The target is an LXG domain-containing protein from Oceanobacillus.

Target sequence: MPLSDNYKATDLALVMQEYERLFSATEKVFQMADTAQFELQGNAILEINGALENLSILNRKKKDADAVKPINEDIRRHMF

Starting nanobody sequence: QVQLQESGGGLVQAGSSLRLACAATGSTVSKYSTGWYRQAPGKQRGMVAIIYRMGYTLYADSVKGRFTISRDNAKNTVYLQMNSLKPEDTATYYCHAERVGIGFDPDGNIDYWGQGTQVTVSS

Folding the sequences together gives this model.
């Protein structure tokens, strides 16, 4: 359940872009292993880290948005 | 090398339904984000619906609740079920398959377009 628990609904298209980067980078990593061609392994790792960093930023936006919720009704009652 | 073959377009009355199909050959459709785009004369091509590799779906606001995108991996085909059609849905509908490139990959972004199928909705 998922994505909307961890990300803002308005950001889900951006989240999907980072998931697609992860799929593509992971395919390349397995291709490197299958062909024993490792000269670009560092680039693949940077791509994965970049996608995860972007997802972390989008998750932080959700957490920050949740923290701004209004003060509950009990606090309002103390005002009189 | 992927080829996309669209079908299911036609002329229908408002309120009718149509089902578009996008059959892929040359590769497995589940390796791509696949979507439908439409273009009416004099307008820009616009996104209608996308199904991502993980199965998440995205819709344009104008079609939410009326259109449904789906993928059948056994038939290597992506469908667009279009219900409650309106004259404003009249357009050429294009299938698009995409794999997002990574920055160091010499292939870059890879995408393919179908030839388009006409949908005409009369009032």
């Amino acid at each position: 359940m998922p994505l909307s628990d961890n990300y803002k609904a308005t950001d889900l298209a951006l989240v999907m872009q980072e998931y697609e980067r992860l799929f593509s980078a992971t395919e390349k990593v397995f291709q490197m292993a299958d062909t024993a061609q490792f000269e670009l392994q560092g680039n693949a790792i940077l791509e994965i880290n970049g996608a995860l960093e972007n997802l972390s930023i989008l998750n932080r936006k959700k957490k920050d948005a949740d923290a701004v919720k209004p003060i509950n009704e009990d606090i309002r009652r103390h005002m009189f | 090398q992927v080829q996309l073959q669209e079908s299911g377009g036609g002329l229908v009355q408002a309120g009718s339904s149509l089902r578009l199909a996008c059959a892929a050959t040359g590769s497995t459709v589940s390796k791509y984000s696949t979507g439908w785009y439409r273009q009416a004369p004099g307008k820009q091509r616009g996104m209608v619906a996308i199904i991502y590799r993980m199965g998440y779906t995205l819709y344009a606001d104008s079609v939410k609740g009326r259109f449904t995108i789906s993928r059948d991996n056994a038939k290597n085909t992506v469908y667009l079920q279009m219900n409650s059609l309106k004259p404003e849905d009249t357009a050429t509908y294009y299938c698009h398959a995409e794999r997002v490139g990574i920055g160091f990959d010499p292939d870059g972004n890879i995408d393919y377009w179908g030839q388009g199928t006409q949908v005409t909705v009369s009032s």

All structures and binding changes described here come from a computational model of the interface, not from measurements.

Arg99Leu, in the binder's CDR3 — predicted call: worse. Neither this design nor the starting nanobody can be placed reliably on the target, so no contact explains the cost of exchanging a positive side chain for a hydrophobic one. The starting sequence remains the reference, the best design so far and the basis for the next.

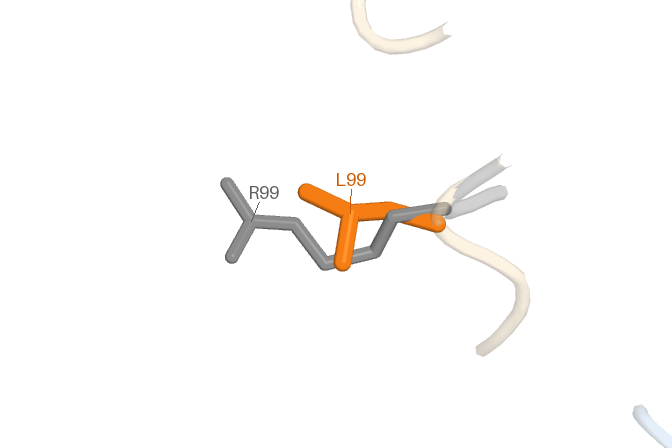
Arg99Leu, with the old binder laid onto the new pose, the old side chain gray and the new one orange; target residues, otherwise blue, are too distant to be drawn. In every panel, a dashed line is a polar contact in that particular model; the text goes by what most predictions agree on, which may be fewer bonds.

Ser33Ala + Val100Ile + Ile102Val + Asp107Asn against the target: no appreciable effect is predicted. This design does adopt a defined pose. In CDR3, Ile100 rests against target Gln17 and Glu20 and makes a backbone hydrogen bond to target Ser24, while Val102 meets target Ser24, Ala25 and Glu47. Binder Ala33, in CDR1, grazes target Glu20, and binder Asn107 has no steady partner. The reference is unchanged.

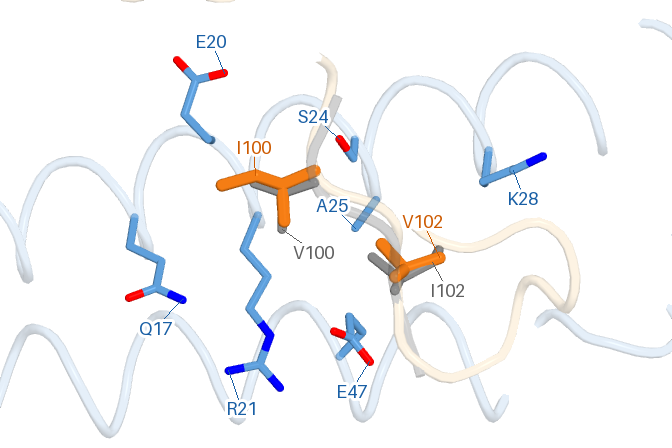
Ile102Val and Val100Ile among target residues including Gln17, Glu20, Ser24, Ala25 and Glu47.

With Arg53Ile + Met54Trp in CDR2, the nanobody is predicted to bind the target more loosely. The pair removes a positive charge and adds hydrophobic bulk, but the pose is uncertain both before and after, and the two effects cannot be separated. Neither replacement is kept.

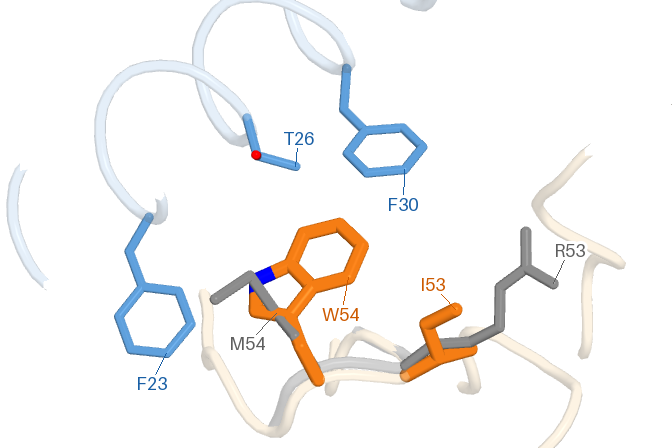
Met54Trp and Arg53Ile near target Phe23, Thr26 and Phe30, with the old binder laid onto the new pose.

Phe104Lys — predicted call: worse. An aromatic ring in CDR3 gives way to a flexible, charged chain. With no dependable pose for either design, the structural cause is unresolved, and the binder retains Phe104.

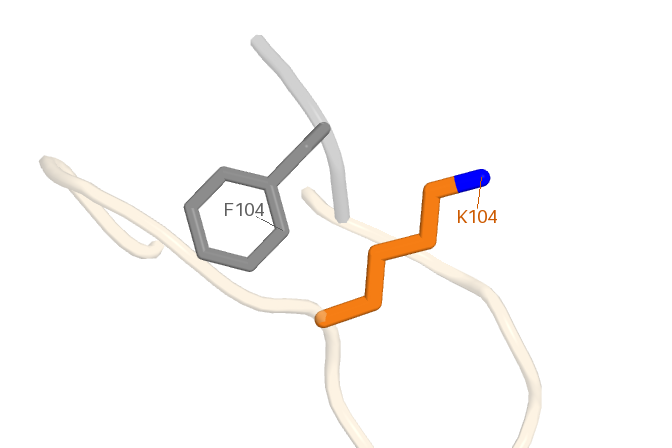
Phe104Lys, with the old binder laid onto the new pose and no target residue near enough to draw.

Tyr52Glu + Arg53Ile + Tyr56Glu + Asp105Tyr against the target: computed to be unfavorable. CDR2 loses two aromatic rings and becomes considerably more acidic, while CDR3 trades an acid for a ring. The model again settles on no pose that could explain the result, and all four replacements are dropped.

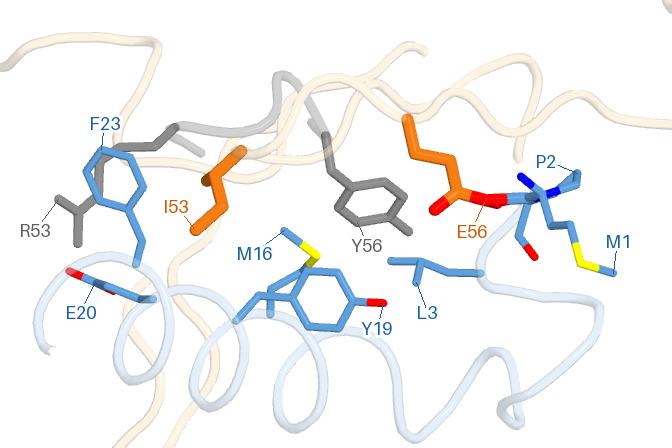
Arg53Ile and Tyr56Glu with target residues including Leu3, Met16, Tyr19, Glu20 and Phe23.

With Gly103Pro in CDR3, the nanobody is predicted to bind more tightly. A defined pose emerges, in which binder Pro103 lies against target Glu47 and makes a backbone hydrogen bond to target Asn43. Proline restricts the backbone far more than glycine does, so it may hold the loop in a shape that suits this helix. This design becomes the reference.

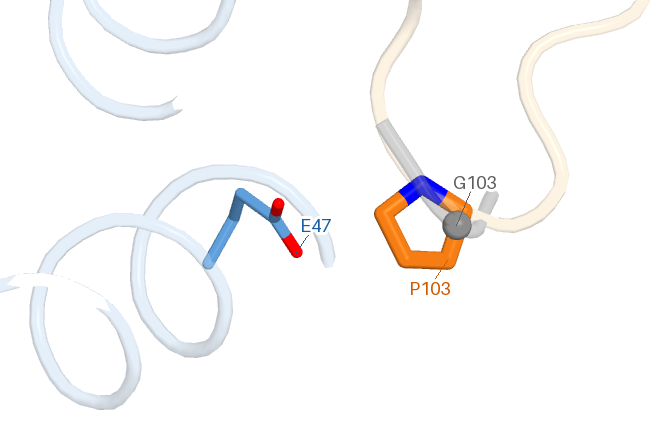
Gly103Pro beside target Glu47.

Tyr52Phe + Arg53Lys + Phe104Trp + Asp107Glu — predicted call: worse. In the reference, binder Tyr52 sits against target Met16 and Glu20, and binder Arg53 forms salt bridges with target Glu20 and Glu27 while also contacting Phe23 and Ser24. Binder Phe104 brushes target Leu40 and Asn43, and binder Asp107 pairs with target Lys28. Although each replacement is conservative, together they leave no reliable pose. Lysine may fail to reproduce arginine's many contacts, but its share is not isolated. The set is rejected.

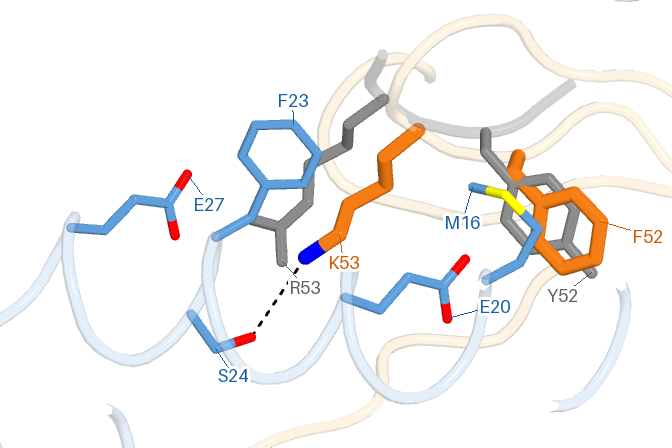
Arg53Lys and Tyr52Phe with target Met16, Glu20, Phe23, Ser24 and Glu27.

With Ile102Gly in CDR3, predicted binding is far tighter. Binder Ile102 lies against target Ala25, Lys28, Leu40, Asn43, Ala44 and Glu47, whereas glycine offers only a backbone hydrogen bond to that glutamate. The pose shifts, however, and binder Phe104 gains packing against target Leu46 and a backbone hydrogen bond to target Asn43. Removing the branched side chain plausibly lets the loop seat better.

The shift has costs. Binder Ser33 and Pro103 lose their hydrogen bonds to target Glu20 and Asn43, respectively, binder Arg53 loses its salt bridge to target Glu27, and binder Arg99 approaches the like charge of target Lys28. Gly102 is carried forward.

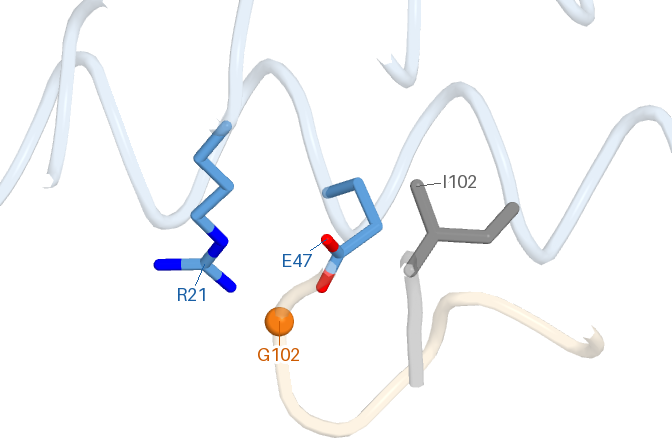
Ile102Gly near target Arg21 and Glu47, with the old binder laid onto the new pose.

Leu58Tyr — predicted call: worse. Leu58, in CDR2, rests on target Ala13, whereas tyrosine finds no lasting contact, and binder Tyr56 also loses its packing against target Leu3. The larger, stiffer ring probably fits this small hydrophobic spot less well. The reference keeps leucine.

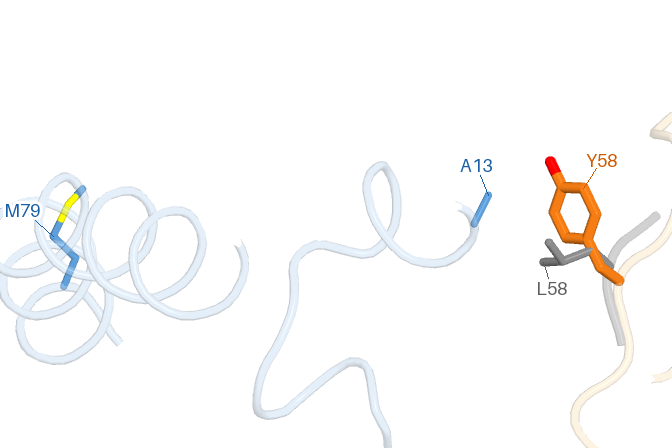
Leu58Tyr with target Ala13 and Met79.

Lys31Arg + Gly101Val against the target: modelled as favorable. In CDR1, Lys31 only just reaches target Glu27, while arginine forms a salt bridge with it. In CDR3, Gly101 skims target Glu47, and valine extends this light contact to target Arg21 and Ser24. Binder Arg53 also regains its bridge to target Glu27, and binder Arg99 gains a hydrogen bond to the backbone of target Ser24. Better charge pairing is a plausible cause, although neither replacement is tested alone. Both enter the reference.

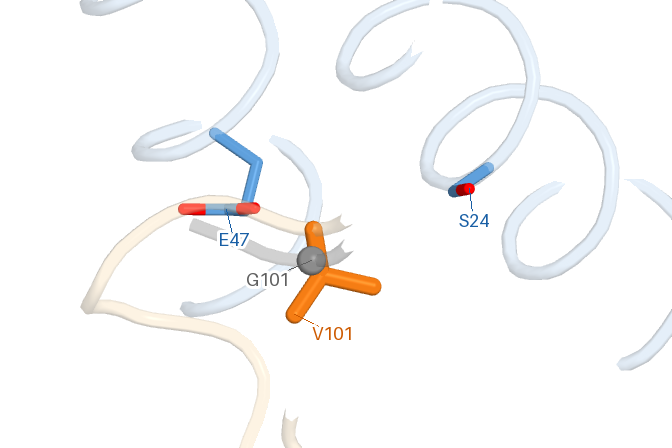
Gly101Val with target Ser24 and Glu47.

With Val100Ile alone, the nanobody is expected to bind much like the reference. Either CDR3 residue lies against target Glu20 and makes a backbone hydrogen bond to target Ser24. The longer isoleucine also reaches target Gln17, apparently to little benefit, and valine stays in the reference.

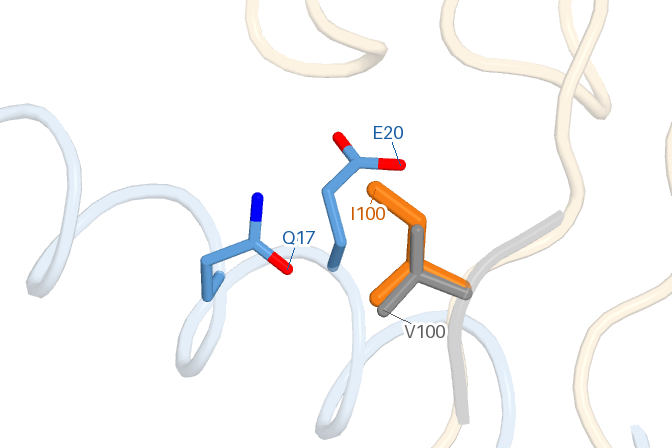
Val100Ile with target Gln17 and Glu20.

Val101Lys + Phe104Glu + Pro106Gly + Asp107Asn — predicted call: far worse. In the reference CDR3, Val101 lightly touches target Arg21, Ser24 and Glu47. Binder Phe104 covers target Leu46 and Glu47, binder Pro106 meets target Leu40, and binder Asp107 bridges to target Lys28. The new design has no dependable pose. Lost packing, a lost salt bridge and like charges near target Arg21 and Glu47 could all contribute. None of the four is retained.

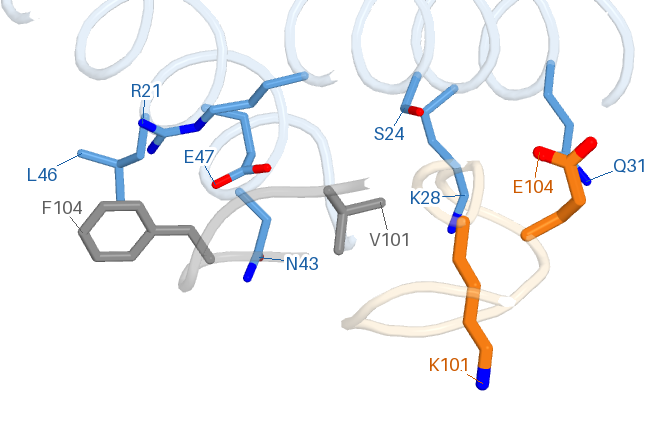
Phe104Glu and Val101Lys laid onto the earlier pose, with target residues including Arg21, Ser24, Asn43, Leu46 and Glu47.

With Arg53His in CDR2, predicted binding is far looser. Arginine bridges target Glu20 and Glu27, hydrogen bonds to target Glu20 and Ser24, and lies against target Phe23. With histidine, the binder can no longer be placed reliably. Being shorter and mostly uncharged, histidine probably cannot span the two acids, which sit two helical turns apart. Arginine is kept.

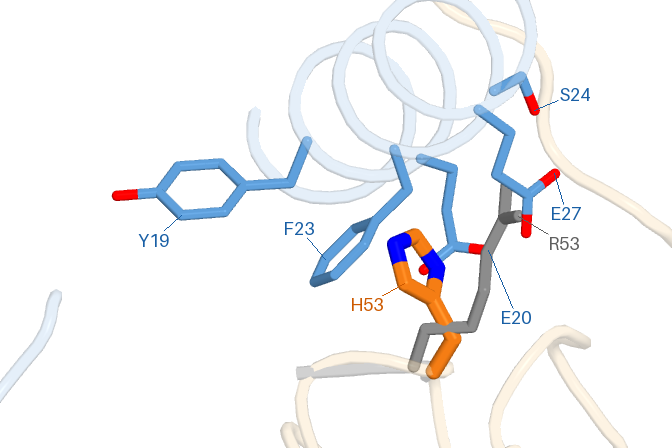
Arg53His laid onto the earlier pose, with target Tyr19, Glu20, Phe23, Ser24 and Glu27.

Thr28Ser + Ser33Ala + Glu98Lys + Val100Ile against the target: predicted to be favorable. Before and after, binder positions 28 (CDR1) and 98 (CDR3) have no steady partner, position 33 grazes target Glu20, and position 100 contacts target Glu20 and Ser24. Binder Tyr56 loses its packing against target Leu3. These contacts do not explain the gain. Because Val100Ile alone is neutral, the other replacements or their combination presumably matter, perhaps through loop shape or overall charge. All four are carried forward.

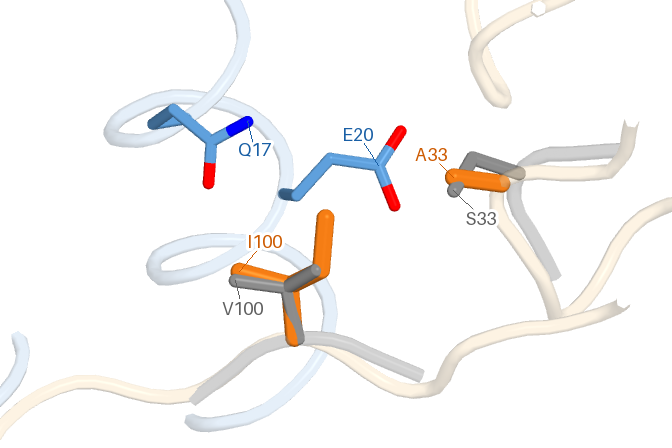
Val100Ile and Ser33Ala with target Gln17 and Glu20.

Pro103Phe — predicted call: worse. Binder Pro103 now only skims target Arg21 and Glu47, and phenylalanine adds a backbone hydrogen bond to the latter. That proline outperforms both glycine and phenylalanine suggests it serves mainly to shape CDR3. The reference stands.

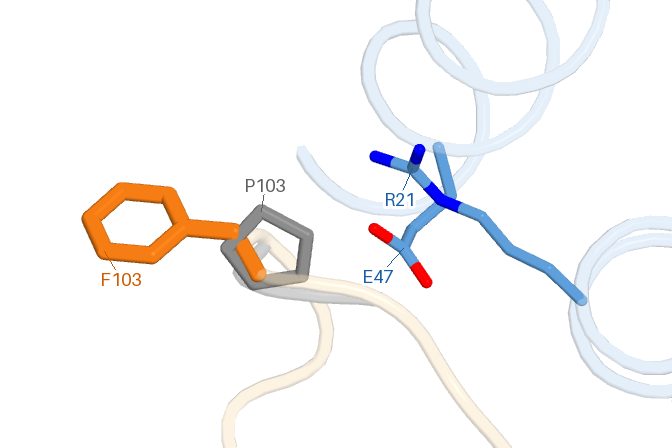
Pro103Phe with target Arg21 and Glu47.

With Tyr52Arg + Arg53Asn in CDR2, the nanobody is predicted to bind far more loosely. The design gives up the ring that covers target Met16 and Glu20 and the arginine that links target Glu20 and Glu27, and its pose becomes uncertain. An arginine one position earlier apparently does not compensate, though the two effects are not separated. Both replacements are discarded.

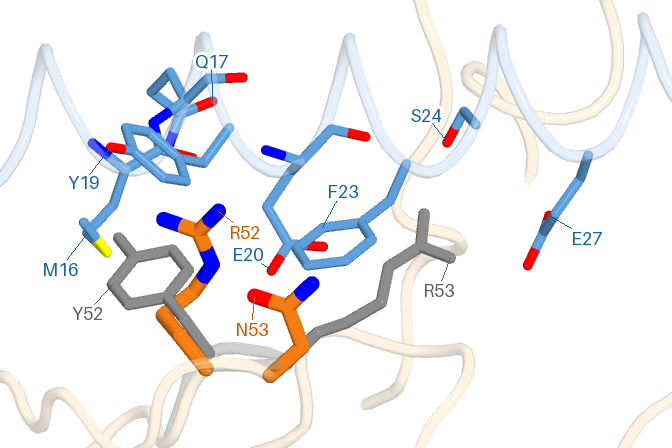
Arg53Asn and Tyr52Arg laid onto the earlier pose, with target residues including Met16, Glu20, Phe23 and Glu27.

The best design overall carries Thr28Ser + Lys31Arg + Ser33Ala + Glu98Lys + Val100Ile + Gly101Val + Ile102Gly + Gly103Pro. Its interface is modelled with confidence, and it is predicted to bind far better than the starting nanobody.

Final sequence: QVQLQESGGGLVQAGSSLRLACAATGSSVSRYATGWYRQAPGKQRGMVAIIYRMGYTLYADSVKGRFTISRDNAKNTVYLQMNSLKPEDTATYYCHAKRIVGPFDPDGNIDYWGQGTQVTVSS

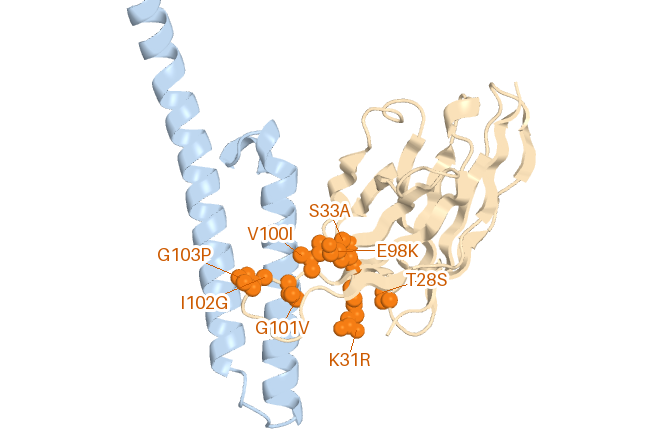
The whole final complex, with the target pale blue, the binder pale orange and the side chains that differ from the start as orange spheres.

For this target, the predictions favor positive charge facing its Glu20 and Glu27. Binder Arg53 has the strongest support, and binder Arg31 and Arg99 add salt bridges to target Glu27. Beside them, aromatic or hydrophobic side chains at binder Tyr52, Met54 and Tyr56 cover target Leu12, Met16, Tyr19 and Phe23. In CDR3, the predictions favor glycine at 102 and proline at 103, with backbone hydrogen bonds from binder positions 102 and 104 to the target helix carrying Asn43 and Glu47. Binder Phe104 and Pro106 supply nonpolar packing against target Leu46 and Leu40, and binder Asp105 and Asp107 pair with target Lys28. Binder position 100 accepts valine or isoleucine.

The predictions disfavor histidine at binder position 53, and every combination that removes this arginine also fares worse. They likewise argue against tyrosine at 58, leucine at 99, a branched side chain at 102, phenylalanine at 103 and a charge at 104. More contact at one position is not always better: the largest predicted gain comes from removing a well-packed side chain, after which the neighboring part of the loop engages the target more closely.